Mutating a minibinder against a PadR domain

The binder covers a surface formed by short helices, a pair of strands and their connecting loops on the target, a transcription regulator PadR N-terminal domain-containing protein. Lysines and arginines give much of this surface a positive charge, and tyrosines, leucines and a few acidic residues lie among them. The binder is a helical protein of 72 residues. All the structures and binding changes described here are computed, not measured.

Target sequence: MHDLTGFQRDVLYAIAGHDEPHGLAIKDELENYYETEILAGRLYPNLDTLVDKGLVEKGTVDRRTNSYSLTRRGRRETEARREWEQQYVGELLVDS

Starting binder sequence: SIDHLSRDELLEFAKWQRDNDSDHAGFGTFLIYLIENGKLSDETYEYGLFRARESVRKNPDDGFLRRLAARQ

Modelled complex:
Amino acid sequence: MHDLTGFQRDVLYAIAGHDEPHGLAIKDELENYYETEILAGRLYPNLDTLVDKGLVEKGTVDRRTNSYSLTRRGRRETEARREWEQQYVGELLVDS
Amino acid sequence: SIDHLSRDELLEFAKWQRDNDSDHAGFGTFLIYLIENGKLSDETYEYGLFRARESVRKNPDDGFLRRLAARQ
């Protein structure tokens, strides 16, 4: 997690929030959050990086479509990061 | 060895990728869409070029990729 960019971390959260999304679903989710276009030339290299780091597993839905899921390590590290964040901002932002 | 691809060459590669590269089929499919609709950005082009170079390196005996590289 410490060697990821903020964008790569956001991609991990987008994958975690879905059940094995394809690249277009990830793109659409991030565009909704960022309120701006996310280029394929930005998204797909970062997905490849997450796969190479062992955090994301690439699957095939059919000949024309890839899917993405967290690996066991990716799930563990994403949850650990969320718990670390909760220590600092959880009560400030959620409880009013 | 692949330093540049024309629009038609990149489209040919994108189709090869969609049909022959299970790991990058999704990008291949999306690249076809972008090229055909005139929506290819410089950033996406550069990644497409990178994928073409990597495909040639990883598939030295593929006939299409060899011909694509030889056009350079």

Each variant is made from the best design so far and compared with it.

Variant 1. The mutation F27->Y, in the binder's second helix, is predicted to be very damaging. The original phenylalanine rests against the target's Y44, whereas the tyrosine variant cannot be placed on the target with confidence. The only addition is a hydroxyl group, which suggests that this site has little room at the tip of the ring, or no partner for a polar group. F27 stays.

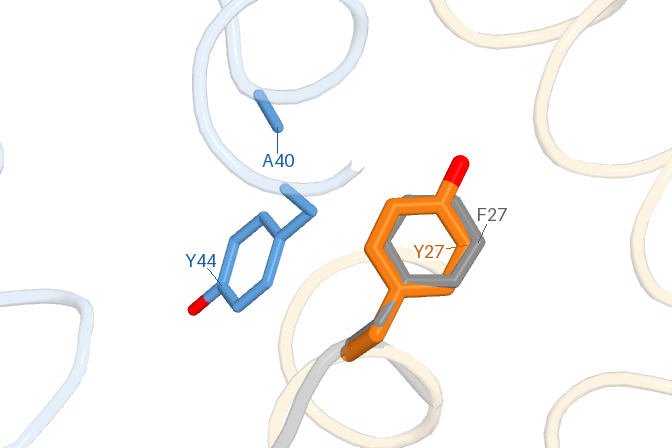
F27->Y overlaid on the earlier design's pose near the target's A40 and Y44, with the old side chain gray, the new one orange and target residues blue. These views use one predicted model apiece and draw its polar contacts as dashes; some don't hold up in repeat predictions, and the text doesn't count them.

Variant 2. With G26->D, one position earlier in the same helix, computed binding goes up. Glycine offers only a backbone hydrogen bond to the target's N66. Aspartate keeps that bond, lies against the target's Y44 and N66, and adds a hydrogen bond to its Y68. Elsewhere, the binder's F30 reaches the target's L24, while the binder's A25 and T29 lose their hydrogen bonds to the target's N66 and R64, respectively. A short polar side chain seems to fill unused space profitably enough to outweigh those losses. This becomes the best design so far.

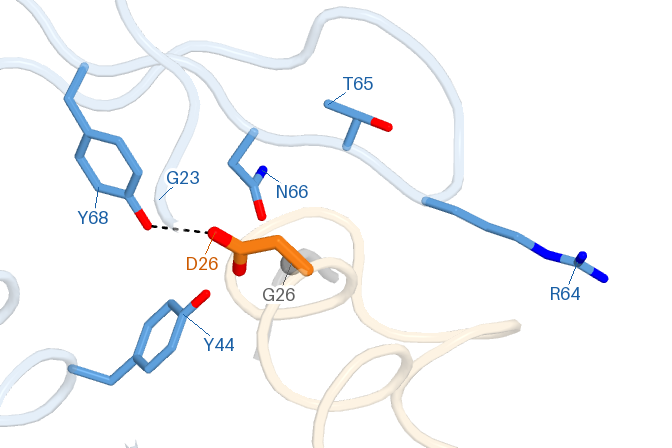
G26->D among the target's G23, Y44, R64, T65, N66 and Y68.

Variant 3. R51->N, in the binder's third helix, has a strongly negative predicted effect. The arginine only grazes the target's D48, and the asparagine makes no lasting contact with the target. The binder's D26 also loses its packing against the target's Y44. Such modest changes do not readily explain so large a drop, although arginine may supply an attraction to D48 that a shorter, neutral residue cannot. R51 is retained.

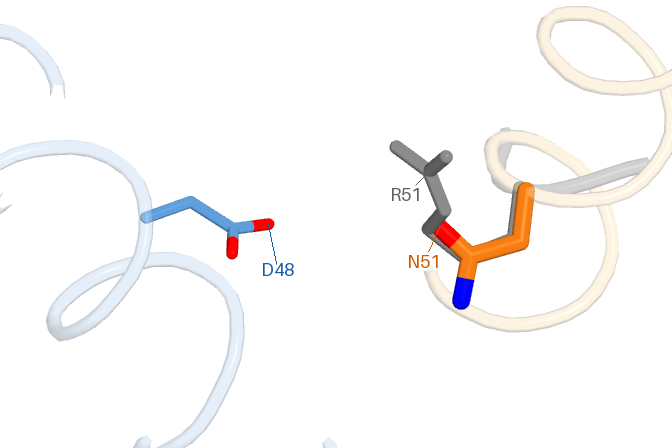
R51->N beside the target's D48.

Variant 4. Changing the binder's new aspartate by D26->V sends computed binding sharply down. Aspartate engages the target's Y44, N66 and Y68, but with valine the prediction finds no reliable arrangement of the complex. Losing the bond to Y68 is unlikely to be the whole reason, since glycine lacks it too and still docks. More plausibly, valine's branched, nonpolar side chain crowds a tight polar site where the backbone must approach N66. D26 stays.

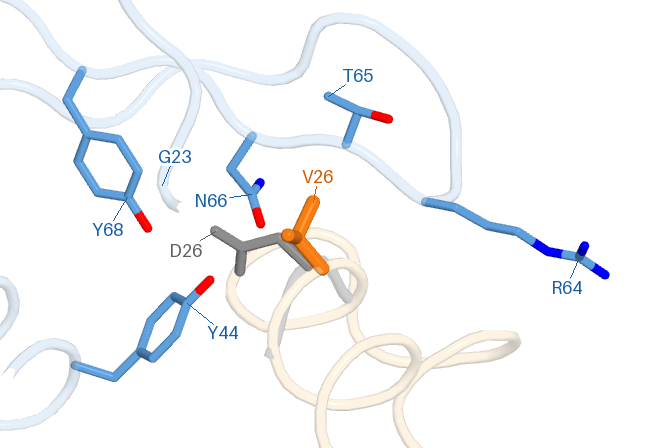
D26->V laid onto the earlier design's pose, with the target's G23, Y44, N66 and Y68 among the residues around it.

Variant 5. Y47->M, in the binder's third helix, is predicted to be very harmful. The tyrosine does two jobs, lying against the target's Y44 and P45 and hydrogen bonding to its D48. The methionine variant has no dependable binding pose. Methionine is hydrophobic but has neither a flat ring nor a hydroxyl, so it probably cannot take over either job well. The design keeps Y47.

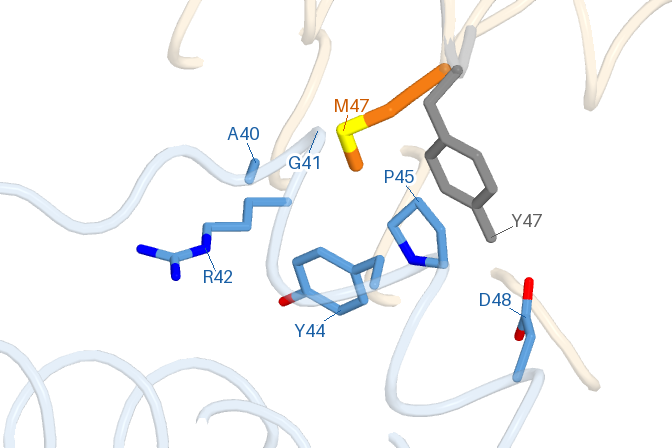
Y47->M superimposed on the earlier design's pose, near target residues including G41, Y44, P45 and D48.

Variant 6. The predicted effect of T29->Q, in the binder's second helix, is negative. Threonine by now makes only glancing contact with the target's R64, and glutamine does the same. The longer side chain gains no new interaction, but the contacts do not show why it fares worse. The mutation is dropped.

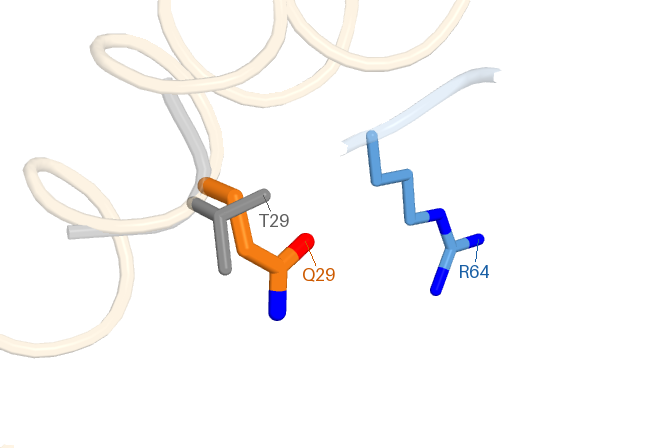
T29->Q next to the target's R64.

Variant 7. Three mutations come together: D23->E in the loop before the binder's second helix, and Y47->G and R51->F in its third helix. Computed binding falls steeply. Before the change, the binder's D23 makes a backbone hydrogen bond to the target's K58, its Y47 engages the target's Y44, P45 and D48, and its R51 brushes D48. Afterward, the docking is too uncertain to read contacts from. Other replacements at 47 and 51 are each very damaging alone, so both positions are suspects, but the effects cannot be separated here. None of the three is kept.

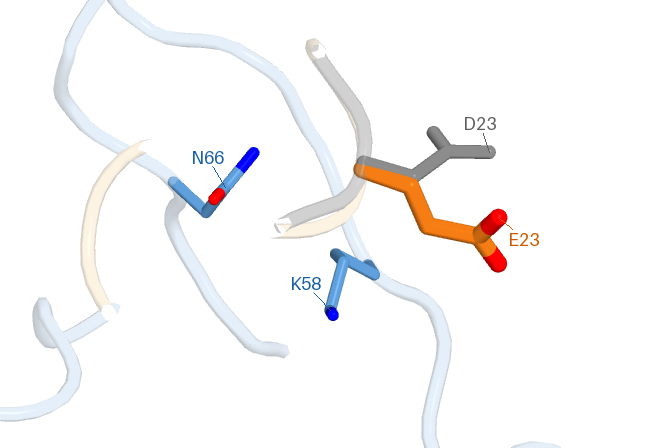
D23->E laid onto the earlier design's pose beside the target's K58 and N66.

Variant 8. F27->I, in the binder's second helix, is predicted to be highly damaging. In place of the phenylalanine's contact with the target's Y44, there is no trustworthy pose at all. Isoleucine is nonpolar, but it branches close to the backbone and has no aromatic face. Together with the tyrosine result, this points to a site that selects for shape as well as hydrophobicity. F27 remains.

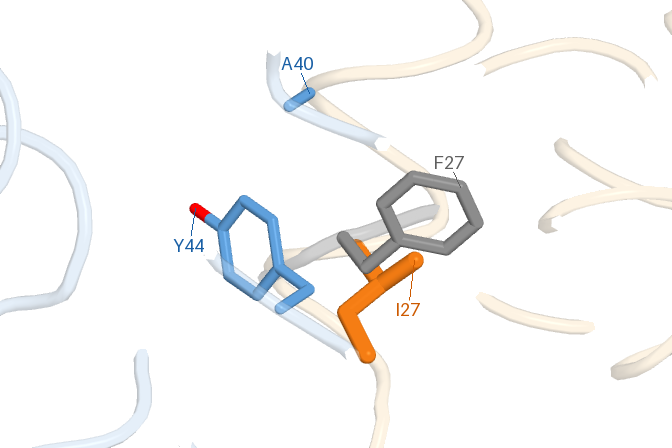
F27->I overlaid on the earlier design's pose near the target's A40 and Y44.

Variant 9. Computed binding goes down with T29->I in the binder's second helix. Isoleucine settles against the target's R64, which threonine hardly reaches, but the binder's D26 loses its packing against the target's Y44. Both glutamine and isoleucine are larger than threonine, so extra bulk here may nudge the helix out of its preferred position. A closer local contact need not improve the whole interface, and T29 stays.

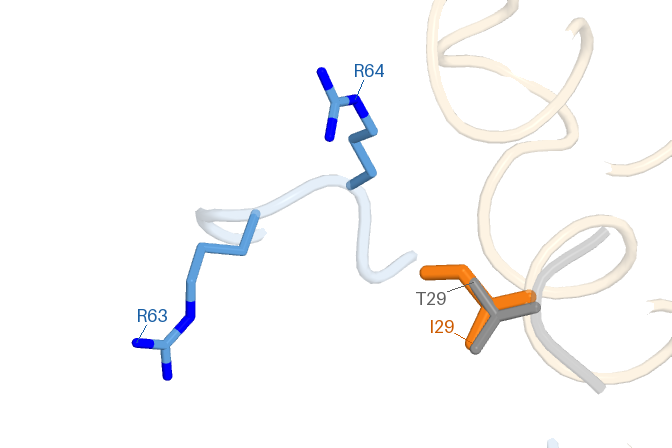
T29->I beside the target's R63 and R64.

Variant 10. D23->Y, in the loop before the binder's second helix, is predicted to be advantageous. The aspartate's contact is a backbone hydrogen bond to the target's K58. Tyrosine preserves it, adds another backbone bond to the target's N66, and lays its side chain against K58, while the binder's T44 loses its packing against the target's G41. Although an acid looks like the natural neighbor for lysine, lysine also has a long hydrocarbon stem that a ring can cover. That contact probably helps seat the loop on the target. Y23 joins D26 in the best design so far.

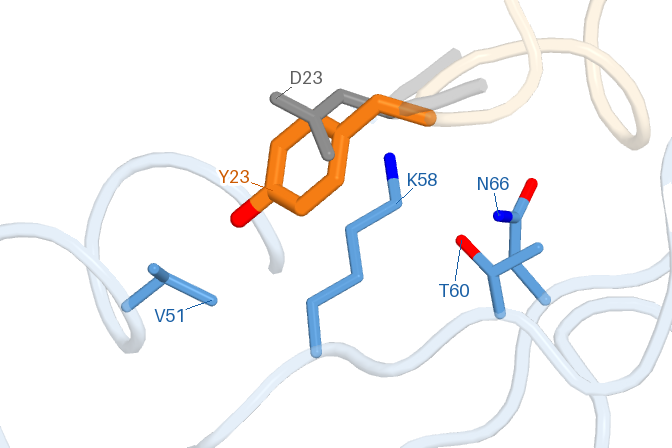
D23->Y with the target's V51, K58, T60 and N66.

Variant 11. R18->L, F27->A and Y47->R, in the binder's first, second and third helices, together have a strongly negative predicted effect. The binder's R18 lies against the target's R64 despite their like charges, and its F27 and Y47 both contact the target's Y44. The variant yields no credible docking. Removing both rings from around Y44 is a likely cause, and it could mask any benefit from relieving the repulsion at position 18. All three mutations are discarded.

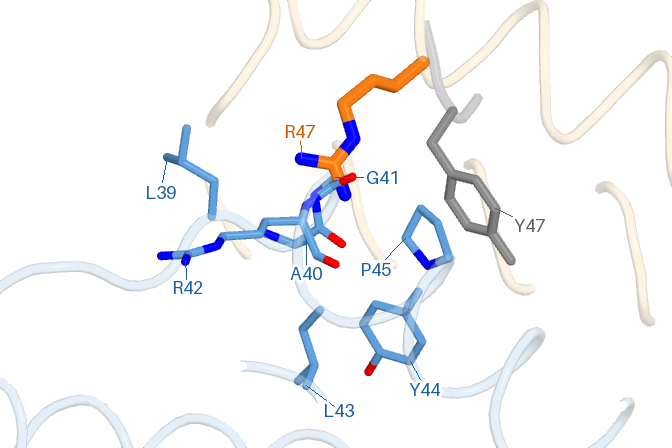
Y47->R laid onto the earlier design's pose along the target's stretch from L39 to P45.

Variant 12. With F27->L in the binder's second helix, computed binding drops a long way. Phenylalanine sits against the target's Y44, and the leucine variant cannot be positioned reliably. Leucine lacks isoleucine's branch next to the backbone, yet it fares poorly too. The simplest reading of the single mutations here is that the site prefers a flat ring with no polar tip, so F27 is kept.

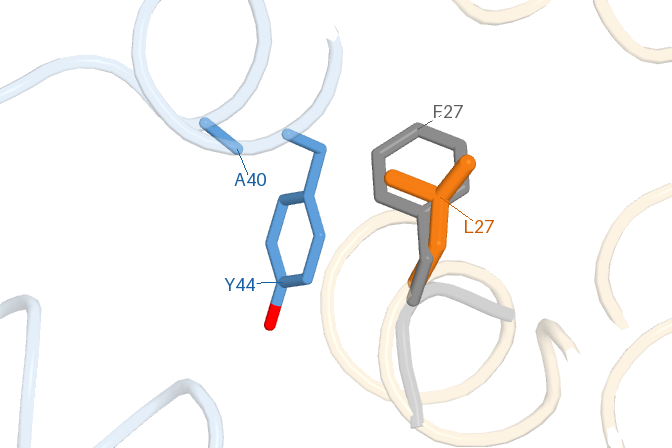
F27->L near the target's A40 and Y44.

Variant 13. F30->M, further along the binder's second helix, is predicted to be tolerated, with essentially no change in binding. Phenylalanine nestles against the target's L24, K27 and A40, whereas methionine only skims them. Meanwhile, the binder's T44 regains its packing against the target's G41. Either that makes up the difference or the ring at position 30 contributes little. With no clear gain, the mutation is not carried forward.

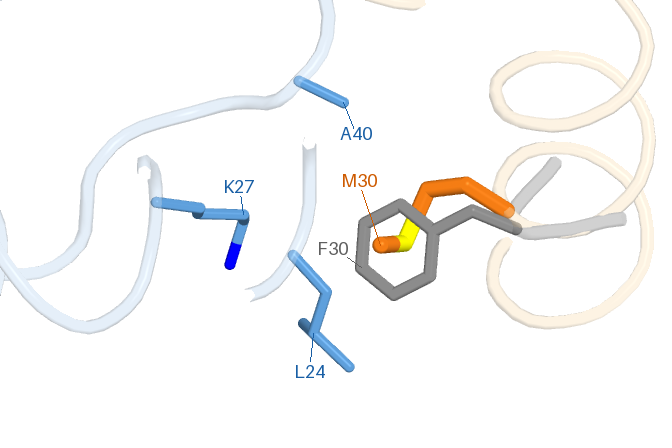
F30->M with the target's L24, K27 and A40.

Variant 14. L34->K, also in the binder's second helix, is predicted to be very harmful. Leucine has just a light touch on the target's A40, and lysine forms a salt bridge with the target's E37. That looks like a good trade, and the contacts alone do not account for the outcome. One possibility is that another positive charge is unwelcome on a surface that already carries the target's K27 and R42. The lysine is not adopted.

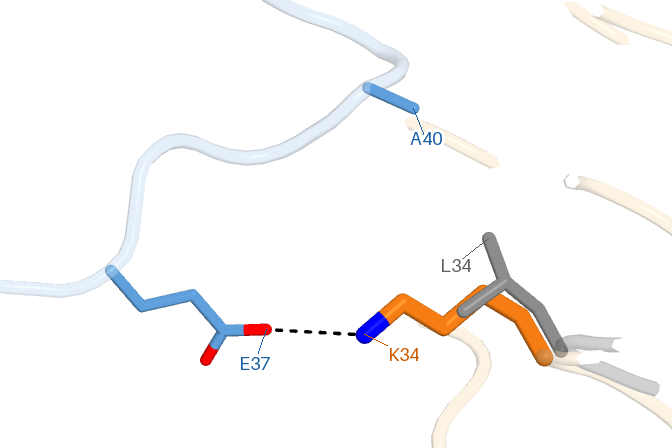
L34->K near the target's E37 and A40.

Variant 15. H24->Q in the binder's loop is combined with F30->D and L34->D in its second helix, and computed binding goes up. Histidine only brushes the target's K58 and N66, while glutamine hydrogen bonds to K58. At position 30, aspartate gives up the phenylalanine's contacts with the target's L24, K27 and A40 to rest against its Y44 and hydrogen bond to it. At position 34, faint contact with the target's A40 becomes a hydrogen bond to that residue's backbone, along with packing against the target's L39.

The binder's D26 also gains hydrogen bonds involving the target's G23 and Y44 and lies against G23, although the binder's S41 loses contact with the target's L39. The richer polar network and the added negative charge plausibly suit this basic surface, but no single mutation can be given the credit. All three enter the best design so far.

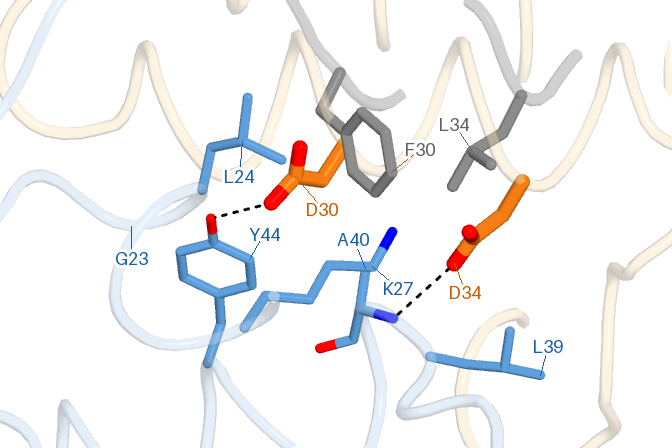
F30->D and L34->D among the target's G23, L24, K27, L39, A40 and Y44.

Variant 16. E46->R, in the binder's third helix, is predicted to be harmless, leaving binding about level. Neither side chain holds a contact with the target, which probably explains why even a charge reversal matters so little. A salt bridge appears between the binder's D34 and the target's K27, without a clear overall benefit. E46 stays.

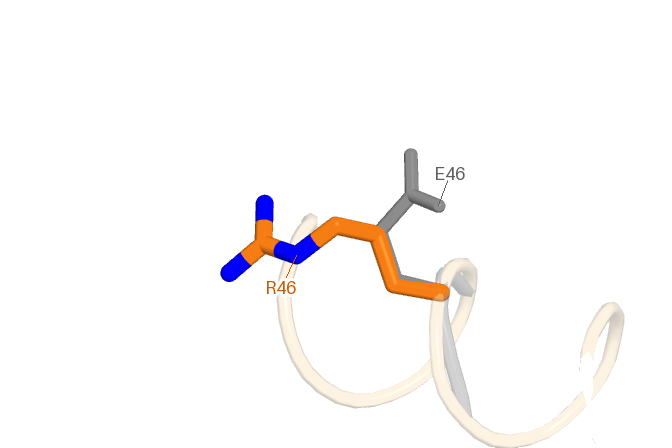
E46->R, with no target residue close enough to be drawn.

Variant 17. R7->P, S55->A and R66->K, in the binder's first, third and fourth helices, together have a neutral predicted effect. None of these positions makes sustained contact with the target before or after the change. Proline can disrupt a helix, but it may be accommodated here because position 7 lies near the helix's start. These mutations are left out.

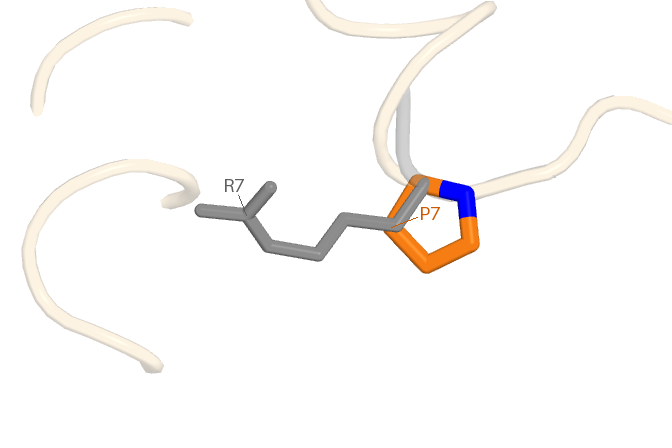
R7->P, with no target residue near enough to appear.

Variant 18. Computed binding holds about steady with T29->S in the binder's second helix. In this design, neither threonine nor serine keeps a contact with the target. The tolerance of a smaller residue fits the idea that added bulk hampers glutamine and isoleucine, although those were tried in an earlier design. T29 is retained.

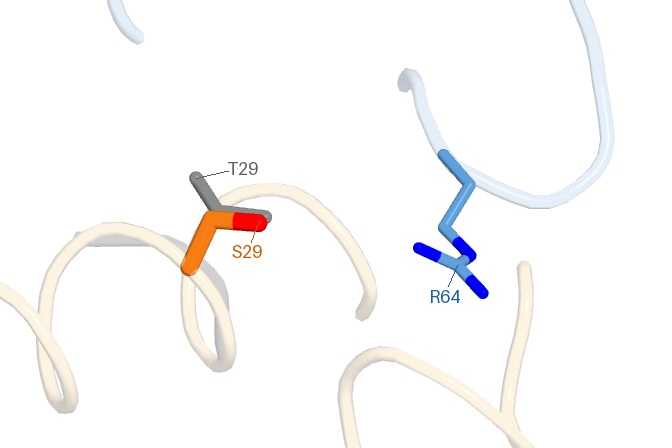
T29->S near the target's R64.

The best design overall is variant 15, which carries D23->Y, H24->Q, G26->D, F30->D and L34->D. Its predicted binding is far better than that of the starting design, and its interface is modelled with confidence.

Final binder sequence: SIDHLSRDELLEFAKWQRDNDSYQADFGTDLIYDIENGKLSDETYEYGLFRARESVRKNPDDGFLRRLAARQ

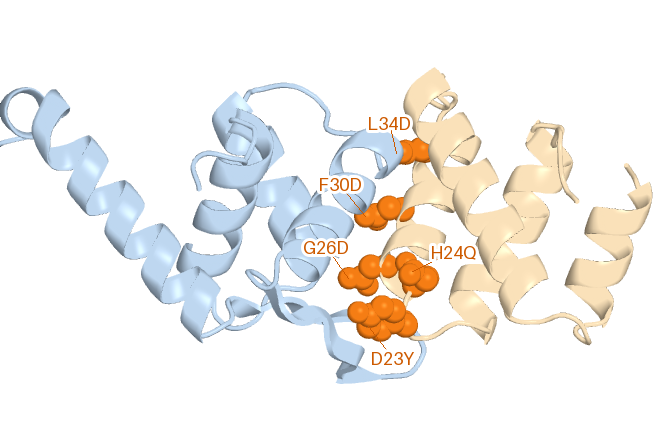
The whole final complex, with the target pale blue, the binder pale orange and the side chains that differ from the start shown as orange spheres.

The predictions favor a binder that surrounds the target's Y44 with both aromatic and short polar side chains. On the binder, that means phenylalanine at 27, tyrosine at 47, where it also reaches the target's P45 and D48, and aspartate at 26, close to the target's G23 and N66. Tyrosine at binder position 23 suits the target's K58, with the loop's backbone bonding to K58 and N66. Glutamine at 24 and aspartates at 30 and 34 are favored as a set. Arginine is preferred to asparagine at 51, despite its sparse contact. In the final model, salt bridges from the binder's D19, K39 and E43 to the target's R64, E37 and R42, respectively, complete the interface, though no variant tests them.

The predictions argue against replacing the binder's F27 or Y47, and against valine at 26, lysine at 34 or anything bulkier than threonine at 29. Changes at binder positions 7, 46, 55 and 66, away from the target, offer no computed gain.